# Substitutions in a minibinder against a DUF4355 protein

The target is a DUF4355 domain-containing protein from Lactobacillaceae, and the sequence used may represent one domain of it. Its binding site is largely helical, with aromatic and aliphatic side chains lying among polar ones.

Target sequence: MKLMKTNLQYFADPDPDGKSKSDKTYTQEDVNKMMAAKAHEVEQSHESEWQKQQDELKAKYLKEGENRAQMTAEEKAKAALDDERQAFQQEQADFAKQQEAQKRKDALAATRELLSSKGLPTTFAETLTDIDPQQRQTNVDAFEKTFTGAVDQEISERSKGKRTPQGGNSGPAITTGGEITRKEFESMKPAERMDLYRSDKELYQKLKGSN

Starting binder, 66 residues: QNYFDPENPTPKELALFFKLHEQAKKILAEGKDGELDFAYFFYRLLEKIFEANKDKAAAVKKEMAQ

Predicted structure:
Amino acid sequence: MKLMKTNLQYFADPDPDGKSKSDKTYTQEDVNKMMAAKAHEVEQSHESEWQKQQDELKAKYLKEGENRAQMTAEEKAKAALDDERQAFQQEQADFAKQQEAQKRKDALAATRELLSSKGLPTTFAETLTDIDPQQRQTNVDAFEKTFTGAVDQEISERSKGKRTPQGGNSGPAITTGGEITRKEFESMKPAERMDLYRSDKELYQKLKGSN
Amino acid sequence: QNYFDPENPTPKELALFFKLHEQAKKILAEGKDGELDFAYFFYRLLEKIFEANKDKAAAVKKEMAQ
């Protein structure tokens, strides 16, 4: 060990070939051989250390690659499960939207049938429809009363010749100049009541509001 | 049996009339030719009903916006 730590102490003369009579004298050839042996030993030591470092790096790299591959596989599996869960939630939302659209479409078709069966225009079916059958019936009934009144009013207005040529006398015998009883008022069609309202508001209010 | 009274629509009837009024406006703006006469007719009628019932119609409209 001492000899290896102090390589310069090996610069004595190289040892002659065979046994030396002075025993401790080193010839130039002996020094050259000792230095070559020392260089070879140092080189082998560095090669051994380098091999050990390479083996340690390789083992570390292999372990990191295995850990990274396993974590990547677990992350991919989790991501795939999360994607599947999100896809299922989206499918449920889409199905709910489709079911709601179908219910709306069915309700609209039913509302149009109600209007057609009553001889009413289907123009406002989208406004009158409702998912609840009772509600759409109520809406159609309210529309029927309003539509009937509107038609009768328009016919009466045109018959008066205010804005359009007169049709023939097709109106009822009831006129603003005759006496109208409470019973007659209650049996008037909506358009007839609107005509009374427009022609004699005071009489209309008297007949309507005396209670 | 049921007669229409332009001076006393129920709150439910007024709410429906507001919806019909909005639909009539849409039809008049972009509607088919075959629907314009009815849409205009109802639009005018509903405006007369709202005018005859200003306070009640305003209250119903405010409630619908909430």
């Amino acid at each position: 060990m001492k000899l290896m730590k102090t390589n310069l102490q090996y610069f004595a003369d190289p040892d002659p070939d065979g046994k030396s009579k002075s025993d401790k004298t080193y010839t130039q050839e002996d020094v050259n051989k000792m230095m070559a042996a020392k260089a070879h030993e140092v080189e082998q030591s560095h090669e051994s250390e380098w091999q050990k470092q390479q083996d340690e790096l390789k083992a570390k790299y292999l372990k990191e690659g295995e850990n990274r591959a396993q974590m990547t596989a677990e992350e991919k599996a989790k991501a795939a499960l999360d994607d599947e869960r999100q896809a299922f939630q989206q499918e449920q939302a889409d199905f709910a939207k489709q079911q709601e659209a179908q219910k709306r479409k069915d309700a609209l078709a039913a509302t149009r049938e109600l209007l057609s069966s009553k001889g009413l225009p289907t123009t406002f079916a989208e406004t009158l429809t409702d998912i609840d059958p009772q509600q759409r019936q109520t809406n159609v009934d309210a529309f029927e009363k309003t539509f009937t009144g509107a038609v009768d009013q328009e016919i009466s207005e045109r018959s008066k010749g205010k804005r359009t040529p007169q049709g023939g006398n097709s109106g009822p015998a009831i006129t603003t100049g005759g006496e109208i009883t409470r019973k007659e008022f209650e049996s008037m069609k909506p358009a007839e009541r609107m005509d009374l309202y427009r022609s004699d508001k005071e009489l209309y209010q008297k007949l309507k509001g005396s209670n | 049996q049921n007669y229409f009274d332009p001076e006393n629509p129920t709150p439910k009837e007024l709410a429906l009339f507001f919806k019909l009024h909005e639909q009539a406006k849409k039809i008049l703006a972009e509607g088919k030719d075959g629907e314009l006469d009815f849409a205009y007719f109802f639009y005018r009628l509903l405006e007369k009903i709202f005018e005859a019932n200003k306070d009640k119609a305003a209250a119903v409209k405010k409630e619908m916006a909430q």

The binder initially meets target Phe124, Thr127 and Leu128 with its first helix, and target Phe143, Thr146 and Phe147 with its second. Each round alters the reference, meaning the best design so far, and is judged against it. All structures and changes in binding are computed, not measured.

## Round 1: Ala24→Glu

Ala24→Glu leaves the binder's predicted hold on the target looser than that of the reference. Ala24, in the first helix, rests against target Phe124, whereas the variant cannot be placed reliably. A longer, charged side chain is probably a poor neighbor for this aromatic ring. Alanine stays.

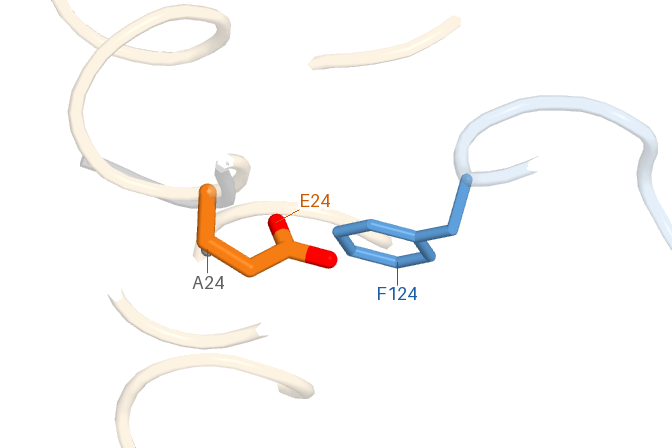
Ala24→Glu beside target Phe124, with the old side chain gray, the new one orange and the target blue. Here and below, any dashes link polar atoms that lie close in one sampled model; the description keeps to bonds found in a majority of the models.

## Round 2: Leu16→Thr

With Leu16→Thr, the binder is predicted to bind much less tightly. Leu16, also in the first helix, lies against target Leu128 and Asn139. The variant has no dependable binding geometry, but threonine is shorter, more polar and less favorable in a helix, any of which could matter. Leucine is retained.

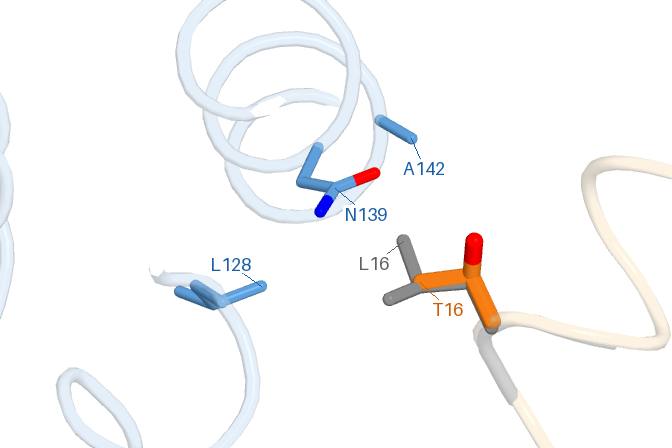
Leu16→Thr overlaid on the reference, with target Leu128, Asn139 and Ala142.

## Round 3: Leu16→Pro

The Leu16→Pro change seems to hurt predicted binding severely. Again, no trustworthy model shows what replaces the contacts with target Leu128 and Asn139. Proline, like threonine, lacks leucine's reach, and it may also distort the helix because it cannot donate a backbone hydrogen bond. The reference stands.

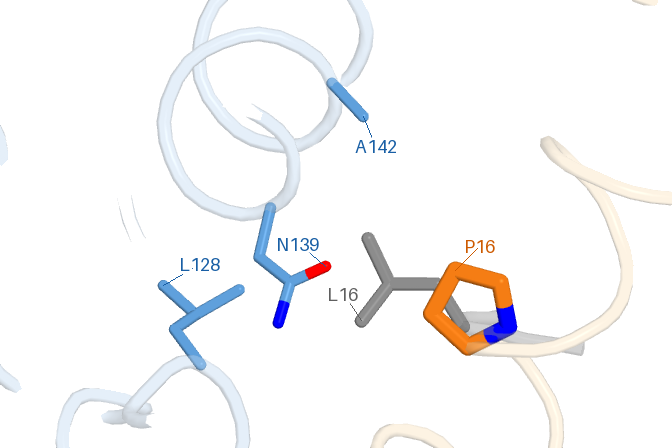
Leu16→Pro overlaid on the reference, near target Leu128, Asn139 and Ala142.

## Round 4: Ala24→Trp

Ala24→Trp leaves the modelled hold far looser. Tryptophan could in principle stack with target Phe124, alanine's partner, yet the variant's position on the target is uncertain. Together with the glutamate result, this suggests that there is little room here, whatever the side chain's polarity. Ala24 is kept.

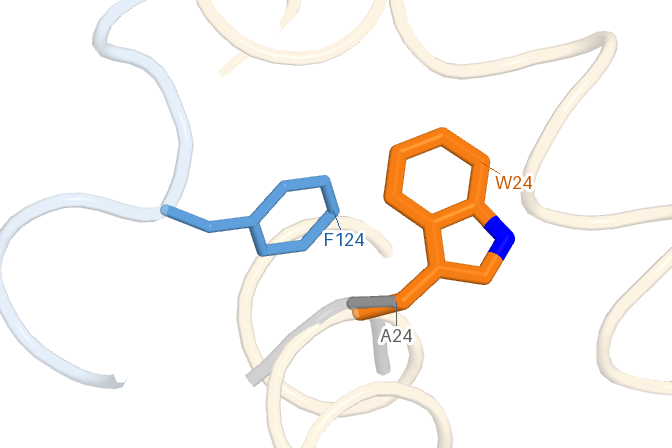
Ala24→Trp overlaid on the reference, beside target Phe124.

## Round 5: Phe4→Val + Glu7→Lys

With Phe4→Val + Glu7→Lys, the binder is expected to bind more tightly. Both positions lie in its opening loop. Phe4 only grazes target Thr146, while Val4 settles against target Ala142; neither residue at position 7 makes a lasting contact. The binder also shifts, bringing its Leu36 against target Tyr197.

The smaller valine may seat the loop better, but the two substitutions cannot be credited separately. Both enter the reference.

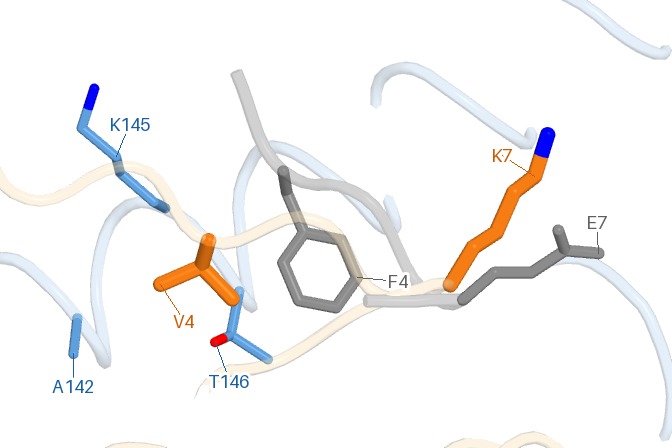
Phe4→Val + Glu7→Lys, with target Ala142, Lys145 and Thr146.

## Round 6: Leu20→Thr + Leu36→Gln

The Leu20→Thr + Leu36→Gln change seems to weaken predicted binding. In the first helix, Thr20 keeps leucine's contacts with target Phe124 and Thr127 but loses Leu128 as the binder moves. In the second, Gln36 still meets target Tyr197. Reduced nonpolar packing at position 20 is a plausible cause, though neither substitution is tested alone. Both are dropped.

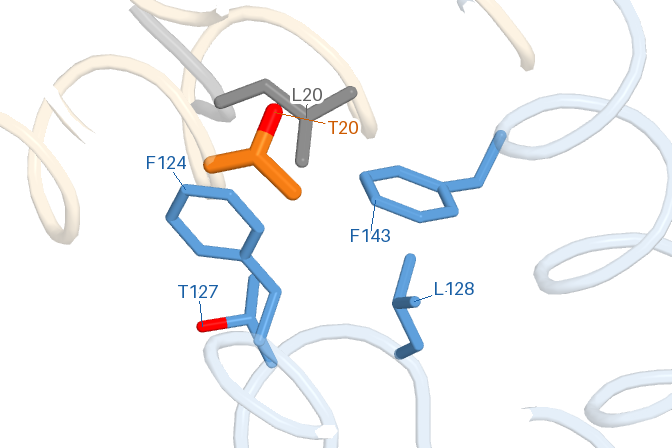
Leu20→Thr among target Phe124, Thr127, Leu128 and Phe143.

## Round 7: Ala39→Ile

Ala39→Ile leaves the computed hold tighter. Ala39, in the second helix, scarcely reaches target Phe124, whereas isoleucine packs against the ring, probably filling space that a methyl group leaves empty.

As the binder repositions, its Leu20 gains target Phe143, its Gln23 hydrogen-bonds to the backbone of target Thr123, and its Phe38 trades target Pro121 for Val151. Binder Glu35 and Leu36 release target Thr123 and Tyr197, respectively. Ile39 is carried forward.

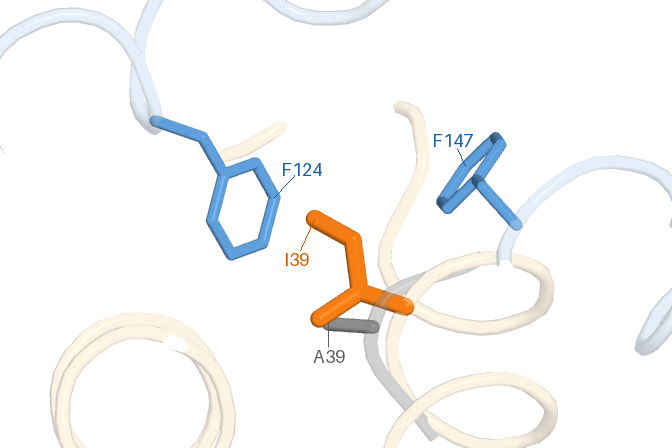
Ala39→Ile beside target Phe124 and Phe147.

## Round 8: Phe42→Val

With Phe42→Val, the modelled binder appears to bind less tightly. From the second helix, Phe42 spans target Phe124, Phe143, Thr146 and Phe147; valine reaches only Phe124 and Phe147. The binder shifts, and its hydrogen bond to target Thr123 now comes from Glu35 instead of Gln23. Such rearrangements apparently cannot replace a large ring within an aromatic cluster, so Phe42 stays.

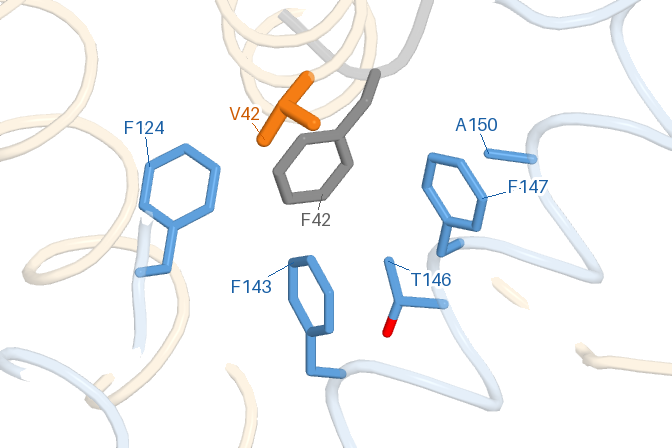
Phe42→Val with target Phe124, Phe143, Thr146, Phe147 and Ala150.

## Round 9: Val4→Ile

The Val4→Ile change is predicted to hurt. In the current reference, Val4 only brushes target Lys145 and Thr146, and isoleucine does the same. Elsewhere, binder Phe38 gains target Tyr197 and binder Gln23 loses its hydrogen bond to the target backbone. The local contacts do not explain the decline. Valine remains.

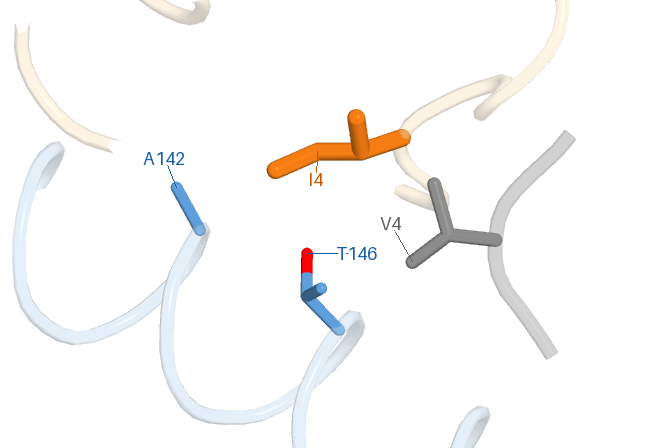
Val4→Ile near target Ala142 and Thr146.

## Round 10: Gln1→Val + Lys48→Tyr

Gln1→Val + Lys48→Tyr leaves the predicted hold far looser. At the binder's amino terminus, Val1 skims target Asp152, where glutamine has no stable partner. In the second helix, Tyr48 gives up lysine's faint contact with target Gln153.

Larger changes occur elsewhere as the binder moves. Its Ile39 leaves target Phe124, its Phe38 exchanges target Phe147 for Glu154, and its Gln23 loses the hydrogen bond, although its Phe42 gains target Ala150. Disturbed aromatic packing may underlie the decline, which cannot be assigned to either substitution. Neither is kept.

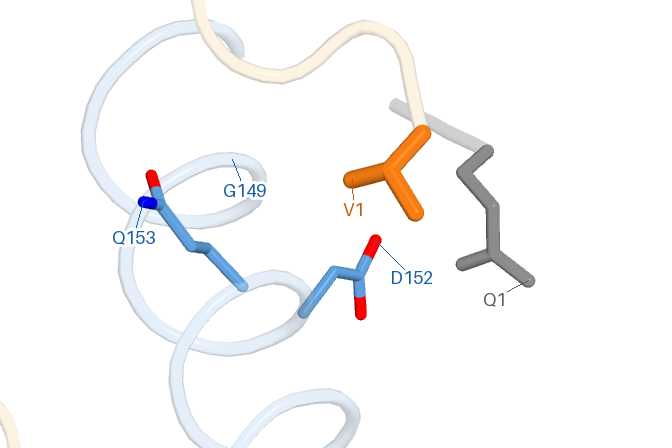
Gln1→Val near target Gly149, Asp152 and Gln153.

## Round 11: Phe41→Ala

With Phe41→Ala, the binder is computed to bind more tightly. Phe41, in the second helix, contacts target Glu154 and Pro190, while alanine sits against Ala150 and Glu154. Binder Phe42 also gains target Ala150, and binder Phe38 leaves target Phe147 for Glu154 and Ile155. Removing the ring probably lets this helix fit more closely along the target's helix. Ala41 joins the reference.

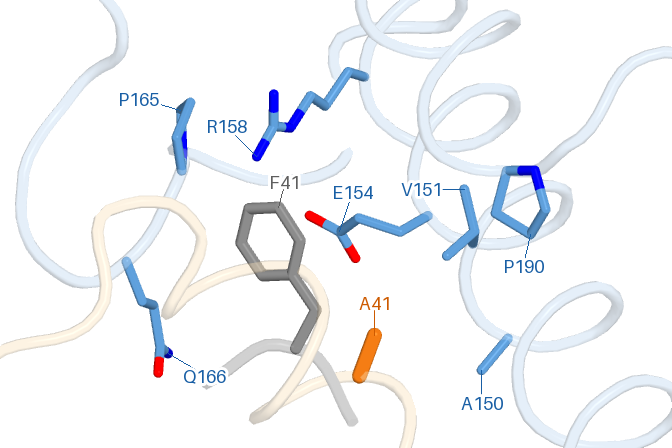
Phe41→Ala with target residues including Ala150, Glu154 and Pro190.

## Round 12: Tyr40→Gln

The Tyr40→Gln change seems to do little to predicted binding. Tyr40, in the second helix, has no persistent target contact, and glutamine only just reaches target Gln166. The position appears peripheral, and the reference keeps tyrosine.

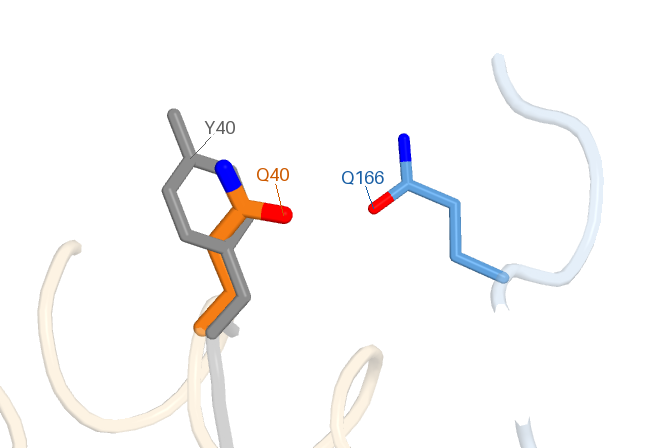
Tyr40→Gln near target Gln166.

## Round 13: Gln23→Glu + Phe38→Leu

Gln23→Glu + Phe38→Leu leaves the expected hold about as it was. In the first helix, Glu23 still lies against target Phe124 but lacks glutamine's hydrogen bond to the Thr123 backbone. In the second, Leu38 keeps target Val151 and Met194 while losing Glu154 and Ile155, and the binder shifts. Either the lost contacts matter little or the substitutions offset each other. Neither is adopted.

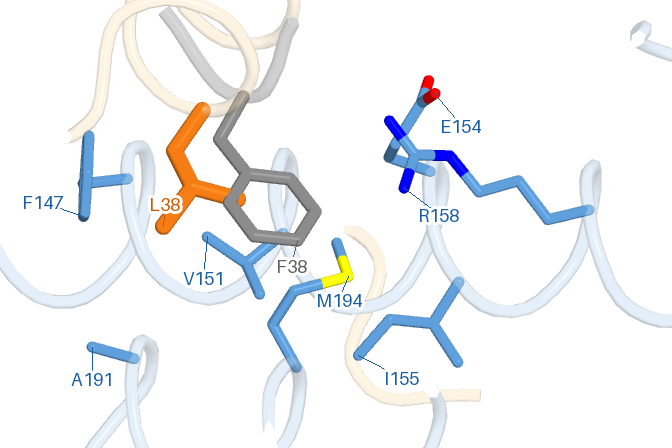
Phe38→Leu with target residues including Val151, Glu154, Ile155 and Met194.

## Round 14: Phe38→Leu

With Phe38→Leu alone, the modelled binder appears to bind about as tightly. Leucine again retains target Val151 and Met194 without Glu154 and Ile155, so a sizeable nonpolar side chain seems sufficient. Comparison with the previous round suggests that binder Gln23's hydrogen bond also contributes little. The reference is unchanged.

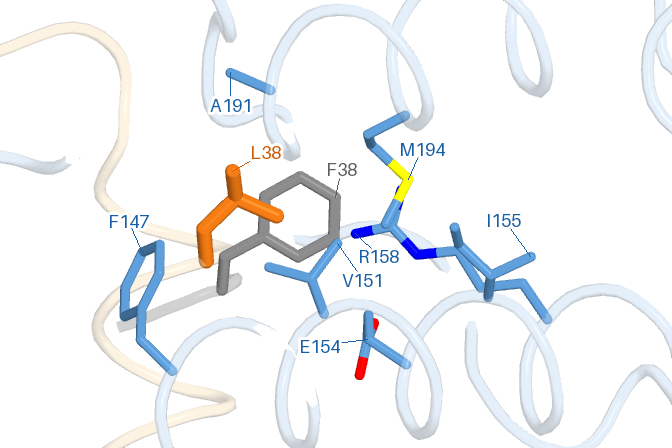
Phe38→Leu near target Phe147, Val151, Ile155 and Met194.

## Round 15: Phe42→Val

The Phe42→Val change, now made alongside Ala41, seems to hurt predicted binding greatly. Phenylalanine touches target Phe124, Phe143, Thr146, Phe147 and Ala150, but valine retains only Phe147. In the shifted complex, binder Arg44 forms a salt bridge with target Glu154, while binder Phe38 loses target Glu154 and Ile155. As in round 8, valine is probably too small to span the aromatic cluster. Phe42 is retained.

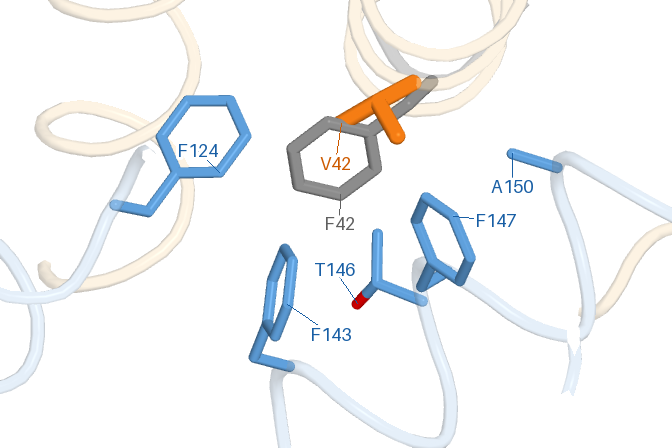
Phe42→Val among target Phe124, Phe143, Thr146, Phe147 and Ala150.

## The resulting design: Phe4→Val + Glu7→Lys + Ala39→Ile + Phe41→Ala

The best design is the reference established in round 11. It is predicted to bind far better than the start, and its interface is modelled with confidence.

Final sequence: QNYVDPKNPTPKELALFFKLHEQAKKILAEGKDGELDFIYAFYRLLEKIFEANKDKAAAVKKEMAQ

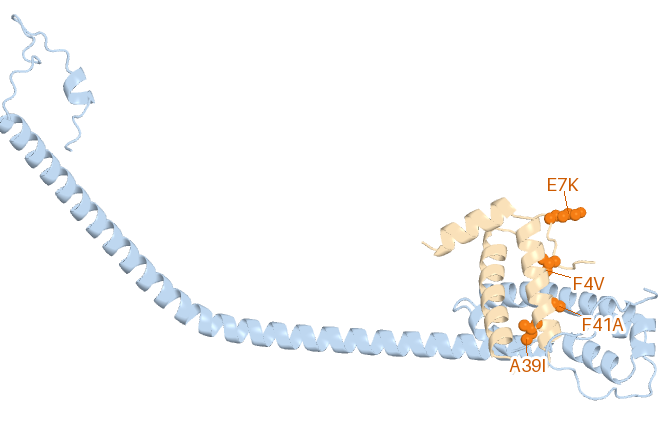
The final complex, with the target pale blue, the binder pale orange and side chains that differ from the start as orange spheres.

## What the target wants from a binder

The predictions favor two helices that cover the target's nonpolar surface around Phe124, Leu128, Phe143 and Phe147. On the binder, this means a large aromatic ring at position 42, leucine at 16 and probably at 20, and isoleucine over alanine at 39. Position 38 accepts phenylalanine or leucine against target Val151 and Met194. Small size is favored elsewhere, with alanine at binder positions 24 and 41 and valine over isoleucine at 4.

Binder Ile27 and Leu45 extend the packing, Lys12 hydrogen-bonds to target Gln135, and binder Asp37 pairs with target Arg158, although no substitution tests these contacts.

The predictions argue against charge or bulk at binder position 24, threonine or proline at 16, valine at 42 and phenylalanine at 41. They favor nonpolar side chains sized to the space available at each position.